# Side-chain swaps in a minibinder against a Clostridium pentapeptide repeat protein

The target was a pentapeptide repeat-containing protein from Clostridium, possibly a single domain of it. The site lay near the C-terminus of the sequence, on a largely hydrophobic helix and its flanking loops.

Target sequence: MKVWKIELPKIPLELNKVDDVAEEILKEEKLEEVIIENVIIENLEESSIKLDSCIFKNVIFINCNFNRIDMTDVKFEKCDLSNCEFFDGGFYRVEFKGCKIIGSRFDESSLNNISFKDCLGKYINLSFSNLKEVEFKDCDLTGAVIQEANLKKVNFQNVNLKESIFRGTNIKDIDFRTCNIEDIDLNMENLKGGIFTAYQALELSKFLDIIIK

Starting binder sequence: MEVTQKDLENFVEKYPPQFDEFLIKHRPPTEENVYDFIKKYGLTKKEALTFVVLLILLFGEEYLPIFKKLN

Here is the predicted structure of the unmutated complex.
Amino acid sequence: MKVWKIELPKIPLELNKVDDVAEEILKEEKLEEVIIENVIIENLEESSIKLDSCIFKNVIFINCNFNRIDMTDVKFEKCDLSNCEFFDGGFYRVEFKGCKIIGSRFDESSLNNISFKDCLGKYINLSFSNLKEVEFKDCDLTGAVIQEANLKKVNFQNVNLKESIFRGTNIKDIDFRTCNIEDIDLNMENLKGGIFTAYQALELSKFLDIIIK
Amino acid sequence: MEVTQKDLENFVEKYPPQFDEFLIKHRPPTEENVYDFIKKYGLTKKEALTFVVLLILLFGEEYLPIFKKLN
Repeated sequence: MKVWKIELPKIPLELNKVDDVAEEILKEEKLEEVIIENVIIENLEESSIKLDSCIFKNVIFINCNFNRIDMTDVKFEKCDLSNCEFFDGGFYRVEFKGCKIIGSRFDESSLNNISFKDCLGKYINLSFSNLKEVEFKDCDLTGAVIQEANLKKVNFQNVNLKESIFRGTNIKDIDFRTCNIEDIDLNMENLKGGIFTAYQALELSKFLDIIIK
Repeated sequence: MEVTQKDLENFVEKYPPQFDEFLIKHRPPTEENVYDFIKKYGLTKKEALTFVVLLILLFGEEYLPIFKKLN
């Protein structure tokens, strides 16, 4: 049986540098075939910008709101995107590697072929999102909000999901066996079909005071 | 017969690799799969009921009739 695999970003080897990233975004409302390194981008509010074939390395975003962003073929390496807003965004073939995404908001977004690897993502907001072919690997997603989400081919590998919220999210065939699921917010209706270890099943049973006769 | 939290603890501590293997092999388990597991490991009545409670938790109430047949 073939196992699905995410498609990685397809980015040209030669990329342009941008002198003033904030000015370029505000003027052009897009970035194409650029690499941006070692900068701080702050207080940027711009809806519906388009990123295509971009690499961000060691970039810090402070107080930025990119609602309805359209990203295709983008890599973030060692970036700080904490508390950034990407409400109603579209993401296709995007990689977050070694990033801080604490409290970052992806609510109502569409994430398709996305990789989060080695990320610090406490309280990341994925509410009402559509995730298709998404992998989280070696991430801290403590307190993540993943309520009312649509998950199709989502992999959590060695992820801290302590206190995360999955209410209203169908978890059938989602594999939690390598994850910390302490205090995960699931109800009986949402639990069905998830893949758990025996000890995880025992932990989950403690939320349910079930006496069956 | 009741299944308590202690029964769940005892079951999981006694059969972790066997239960882990069952859970991945059968998604969802059939009634035949359930009875085969009970027979294979010689589960006592309490253990069998406990096993089925865990299946109700993980796969839903369609396993409740099995619980009632065993009890």

The 71-residue binder initially met the site mainly through helices 1 and 3, which faced target residues including A198, Y199, A201, L202 and S205. All positions above 71 belong to the target. Each design was made from the best so far, the incumbent, and compared with it. All structures and binding outcomes were computer predictions, not measurements.

## Q5→M and V53→F

Binder Q5, in helix 1, hydrogen-bonded to target S205, and V53, in helix 3, rested against target I212. Together, Q5→M and V53→F lowered predicted affinity, and the starting design remained the incumbent. The variant could not be placed reliably on the target. Loss of the polar amide or crowding by the ring could have been responsible.

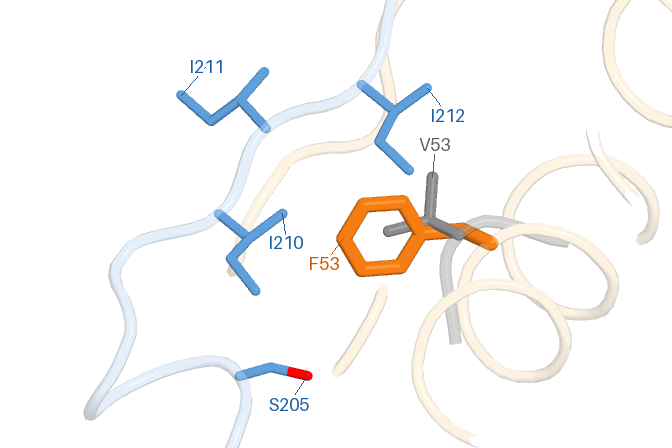
V53→F near target S205, I210, I211 and I212, with the old side chain in gray, the new one in orange and target residues in blue. In every panel, a dashed line is a polar contact in that particular model; the text follows the consensus of the predictions, so the two can differ.

## L54→F

L54, in binder helix 3, only grazed target A201. With L54→F, predicted binding improved, and this design became the incumbent. F54 packed against both A201 and L202. Alanine's small side chain leaves room on a helix surface, and the broad ring probably filled that room better than leucine had.

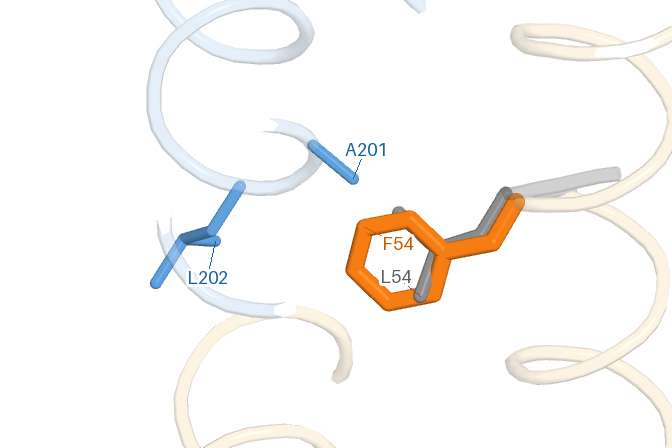
L54→F beside target A201 and L202.

## F19→I and R27→L

F19, in binder helix 1, lay against target A198, while R27, in the following loop, lay against I195. Upon F19→I and R27→L, the complex was predicted to form far less readily, and neither swap was kept. No dependable bound arrangement emerged. The shorter, branched replacements may have fallen short of their partners, although their effects could not be separated.

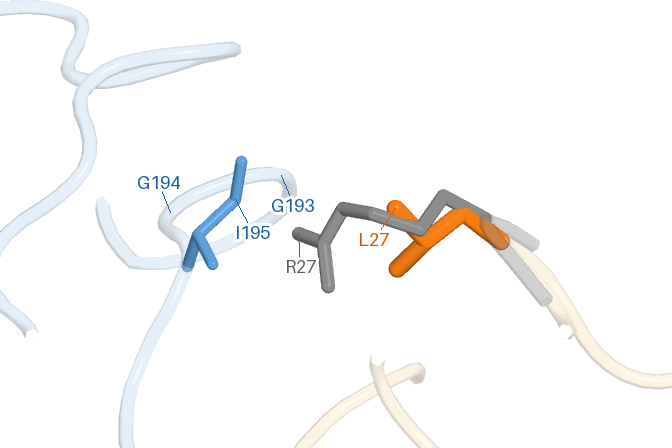
R27→L beside target G193, G194 and I195.

## R27→K

R27→K preserved the positive charge of the binder loop residue that contacted target I195. The modelled complex was far less stable, so R27 stayed. The variant's position on the target was uncertain, but charge alone was evidently insufficient. Arginine's longer reach and flat guanidinium group probably suited this target loop, where it had also hydrogen-bonded to the G193 backbone in the starting design.

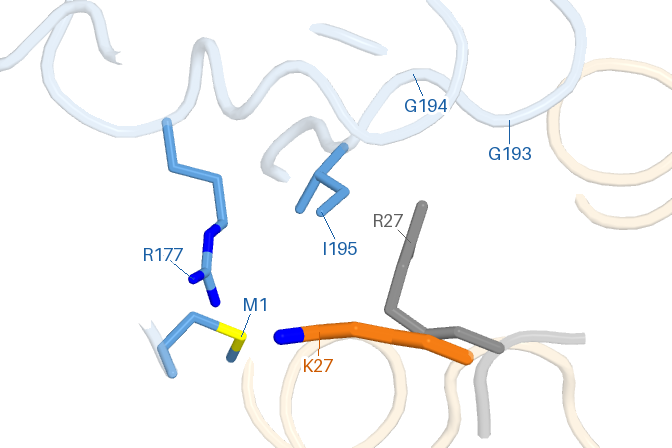
R27→K with target R177, G193, G194 and I195.

## D20→Y and F59→D

Binder D20, in helix 1, hydrogen-bonded to the backbone of target A198, and F59, in helix 3, brushed K192. The pair D20→Y and F59→D sharply lowered predicted affinity and was discarded. No well-defined complex was obtained. Tyrosine may have been too bulky to approach the backbone, or aspartate may have disturbed helix 3 by replacing a hydrophobic residue.

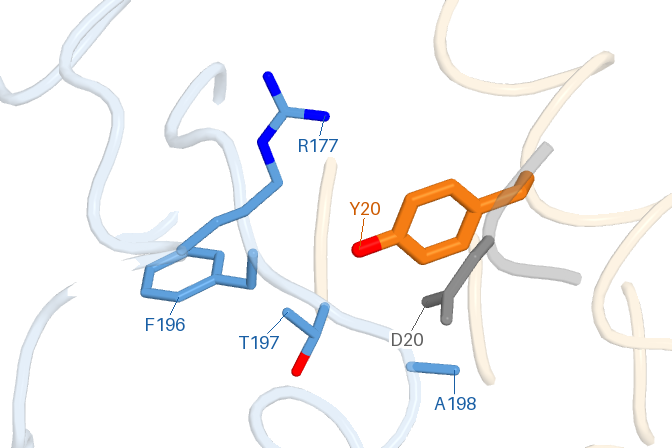
D20→Y with target R177, F196, T197 and A198.

## L8→G and F54→A

L8, in binder helix 1, lightly touched target L202 and S205, while F54 covered A201 and L202. With L8→G and F54→A, predicted binding suffered greatly, and the incumbent stood. The variant had no reliable placement. Both swaps removed hydrophobic bulk facing the target helix, and glycine may also have loosened helix 1.

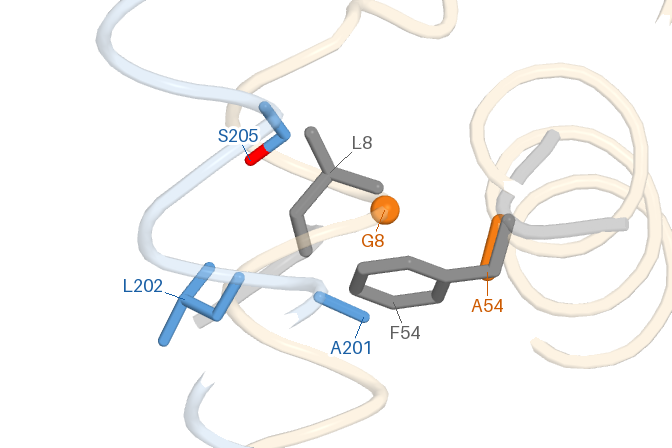
F54→A and L8→G, laid onto the earlier design's pose, with target A201, L202 and S205.

## D20→N

D20→N put a neutral amide in place of the binder carboxylate that bonded to the target A198 backbone. Upon this swap, the complex was predicted to form less readily, and D20 was retained. N20 still made the hydrogen bond, so the difference probably lay in charge. A198 sat at the start of the target helix, where exposed backbone NH groups generally favor a negatively charged acceptor.

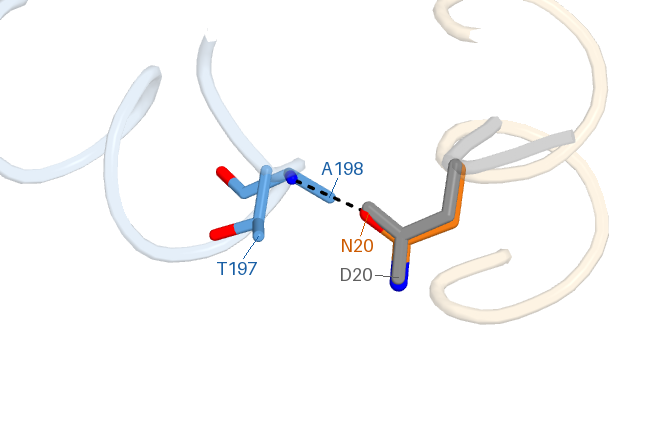
D20→N beside target T197 and A198.

## L57→V

L57, in binder helix 3, nestled among target M188, L191, L204, S205 and I210. Once the binder acquired L57→V, the modelled complex was less stable, and the swap was dropped. V57 reached only S205. The hydrogen bonds from binder Q5 to S205 and from the L58 backbone to G193 also disappeared, as did the contact of E2 with I211. Valine was probably too short for this hydrophobic hollow, unsettling the surrounding interface.

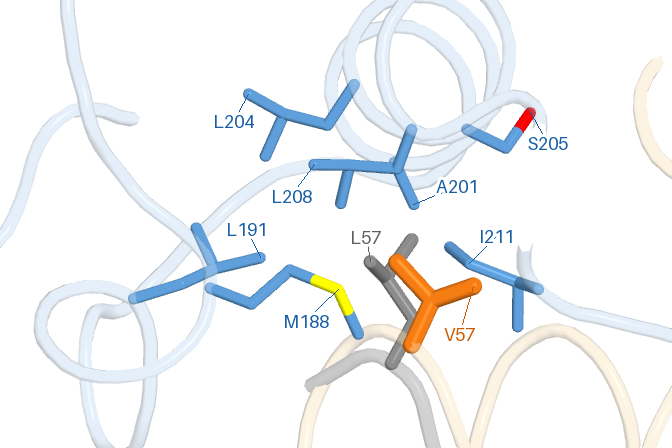
L57→V among target M188, L191, L204, S205 and L208.

## E2→R and V12→A

E2, in the binder's N-terminal loop, contacted target I211 and K213, and V12, in helix 1, sat against A198, Y199 and L202. Combining E2→R with V12→A greatly lowered predicted affinity, and neither was carried forward. The bound geometry was unresolved. Arginine could have repelled K213, and alanine could have left a gap against the target helix.

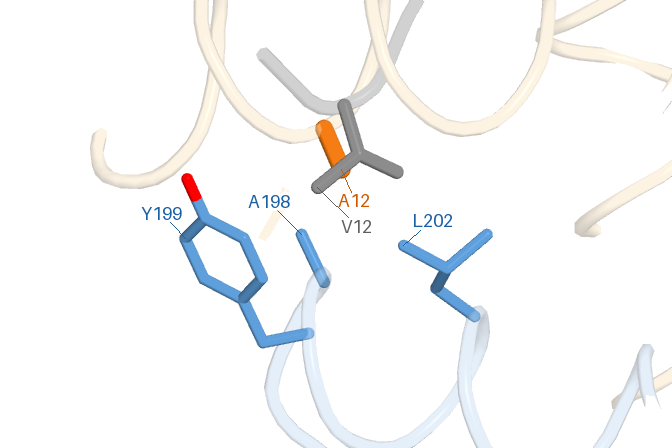
V12→A facing target A198, Y199 and L202.

## V3→F

V3, in the same binder loop, shared a backbone-to-backbone hydrogen bond with target I212. With V3→F, predicted binding suffered, so valine stayed. F3 made no lasting contact with the target, and binder F67 lost its packing against K213. Although the original bond involved only backbone atoms, the larger side chain may have kept the two chains from lying close together.

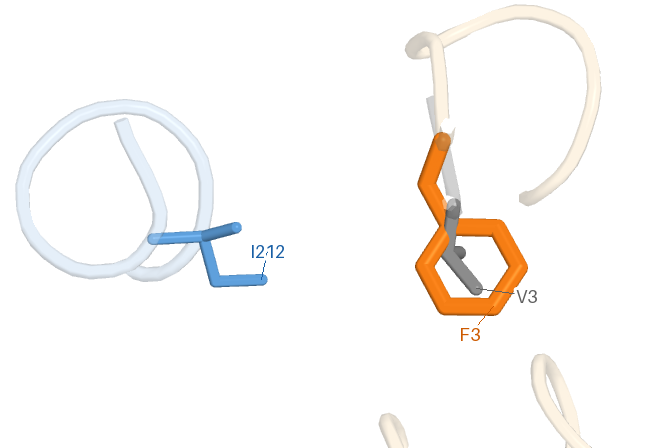
V3→F beside target I212.

## F54→M

F54→M replaced the helix 3 ring that lay on target A201 and L202 with a flexible hydrophobic chain. Upon this swap, the complex was predicted to form far less readily, and F54 remained. No trustworthy bound structure resulted. Since leucine had also ranked below phenylalanine, the position appeared to favor a flat, rigid surface over hydrophobicity alone.

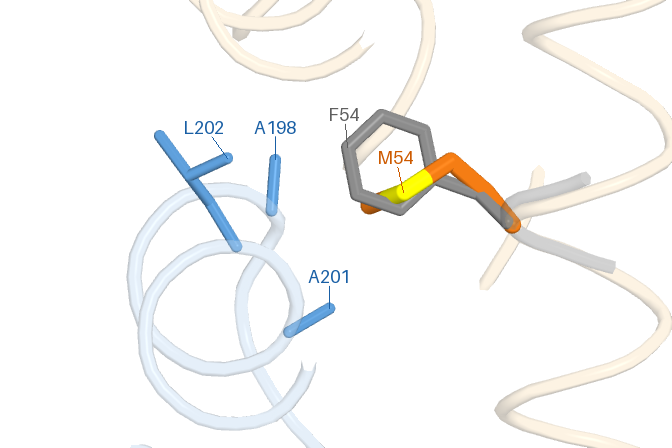
F54→M with target A198, A201 and L202.

## Q5→D and I24→E

Near opposite ends of binder helix 1, Q5 hydrogen-bonded to target S205 and touched K206, while I24 leaned on R177. With Q5→D and I24→E, the modelled complex was more stable, and both swaps entered the incumbent.

E24 formed a salt bridge with R177, whereas D5 had no persistent target contact. Binder R27 now lay close to the like-charged R177, and the contacts of E2 with I211 and F67 with K213 were lost. The salt bridge plausibly outweighed these costs, but neither swap was tested alone.

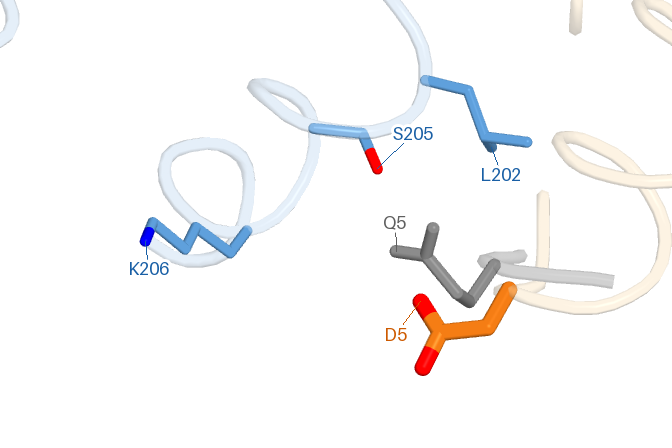
Q5→D near target L202, S205 and K206.

## P16→I and D20→Q

In binder helix 1, P16 rested on target Y199, and D20 bonded to the A198 backbone. Together, P16→I and D20→Q lowered predicted affinity and were set aside. Both contacts survived, and Q20 also packed against T197, but binder V12 lost contact with A198. Removing the charge at position 20 may have mattered, as with asparagine, or the bulkier isoleucine may have displaced the helix.

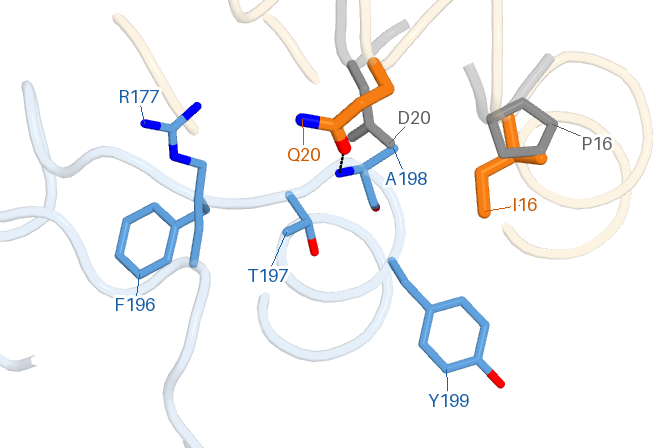
D20→Q and P16→I with target T197, A198 and Y199.

## E13→L and R27→V

E13, in binder helix 1, skimmed target Y199, and R27 lay against I195, close to R177. With E13→L and R27→V, predicted binding suffered severely, and the incumbent was unchanged. L13 remained marginal at Y199, while V27 only grazed G193. Any relief of repulsion from R177 did not rescue the design. Lost packing against I195 was the likelier cause, consistent with the other R27 swaps, though L13 could have contributed.

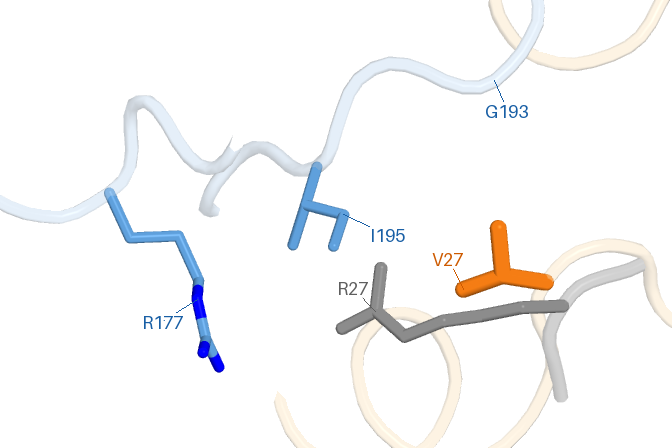
R27→V with target R177, G193 and I195.

## P16→A

P16 sat within binder helix 1, against target Y199. Upon P16→A, the complex was predicted to form more readily, and this design became the incumbent. A16 also packed against Y199, so the contacts did not explain the gain. Proline lacks the backbone NH needed for helical hydrogen bonding, and alanine may have made the helix more regular while remaining compact.

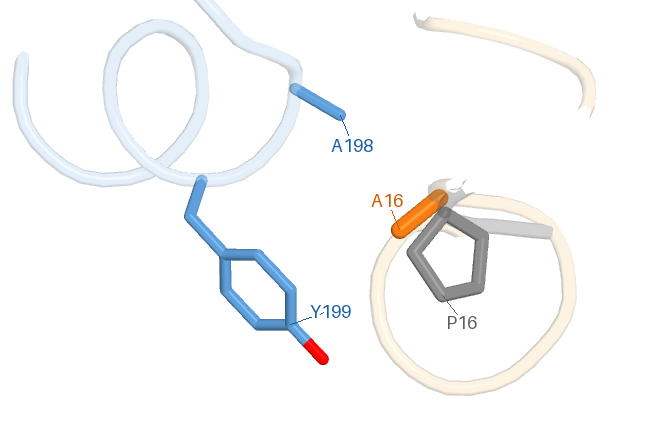
P16→A beside target A198 and Y199.

## L57→Y

In the new incumbent, binder L57 contacted target L191, L204, S205 and L208. With L57→Y, the modelled complex was less stable, and leucine was kept. Y57 retained S205 but otherwise shifted to M188 and I210. Binder E9 gained a salt bridge with K206, while V53 lost contact with L208. The long ring and polar hydroxyl probably fitted the hollow poorly, which, alongside the valine result, suggested a preference for leucine's size and shape.

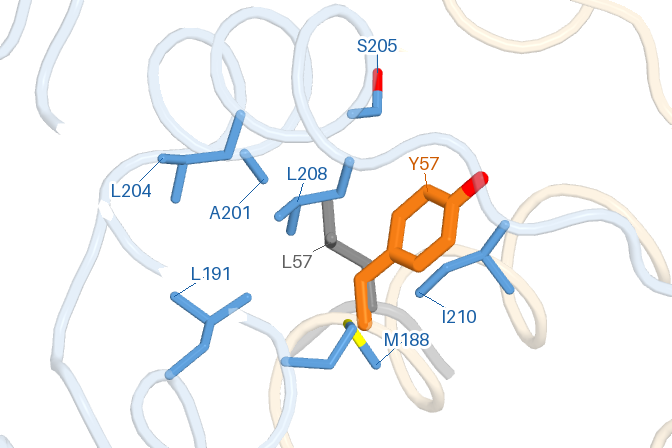
L57→Y among target M188, L191, L204, S205, L208 and I210.

## A16→M and E62→K

Binder A16 touched target Y199, and E62, in helix 4, formed a salt bridge with K192. The swaps A16→M and E62→K greatly lowered predicted affinity and were not retained. M16 still met Y199, but binder V12 no longer did, and K62 found no consistent partner. Charge reversal probably turned attraction to K192 into repulsion, and methionine may have crowded out V12; their shares of the loss were unknown.

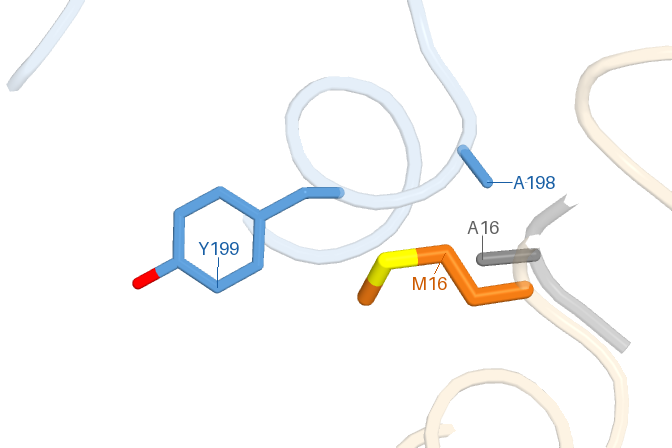
A16→M beside target A198 and Y199.

## K25→N

K25, late in binder helix 1, had no sustained contact with the target. With K25→N, predicted binding was essentially unaffected, and the incumbent stayed. N25 likewise did not engage the target, although the contact between binder V53 and target L208 was lost. The position probably faced solvent, where either polar residue would be tolerated.

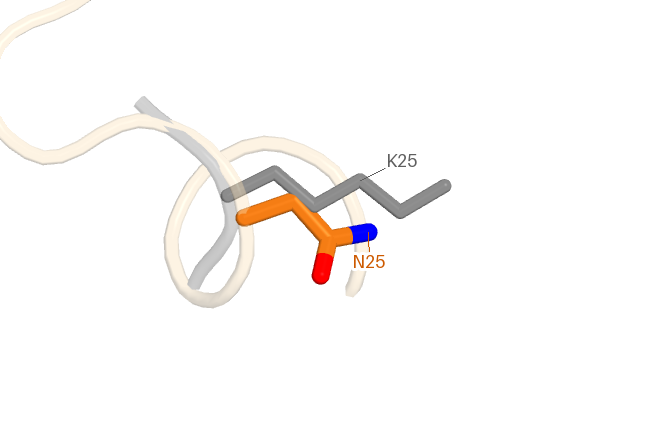
K25→N, with no target residue near enough to be drawn.

## The design carrying Q5→D, P16→A, I24→E and L54→F

The best design overall combined these swaps. Its predicted binding was far better than that of the start, and its interface was modelled with confidence.

Final binder sequence: MEVTDKDLENFVEKYAPQFDEFLEKHRPPTEENVYDFIKKYGLTKKEALTFVVFLILLFGEEYLPIFKKLN

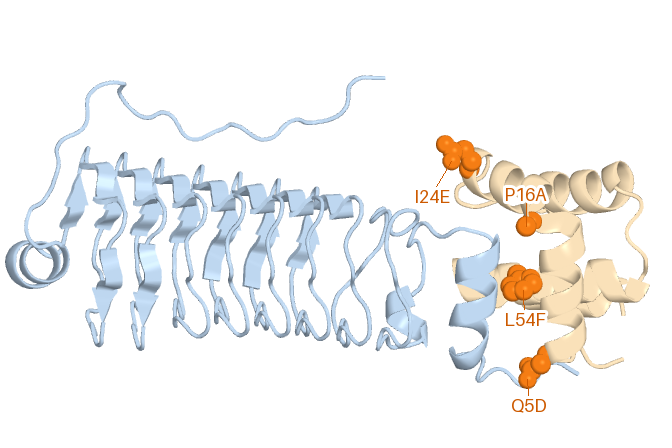
The final complex, with the target in pale blue, the binder in pale orange and side chains that differ from the start as orange spheres.

The predictions favored closely fitted hydrophobic side chains along the target helix. From binder helix 3, these were phenylalanine at 54, over A201 and L202, and leucine at 57, among L191, L204, S205 and L208. V53 met L208, and L58 touched A201 while its backbone bonded to G193. From helix 1, E9, V12, A16 and F19 covered the patch formed by A198, Y199 and L202, with alanine preferred to proline at 16. F67 added packing against target I212.

Around this core, the favored designs had aspartate at 20 for the target A198 backbone and arginine at 27 against I195. Glutamates at 24 and 62 paired with target R177 and K192, although their support came only from double swaps.

The single swaps argued against leucine or methionine at 54, valine or tyrosine at 57, a neutral amide at 20, lysine at 27 and a bulky ring at 3. Less directly, the paired swaps cautioned against trimming L8 or V12, placing a large residue at 16, or setting positive charges opposite the target's lysines.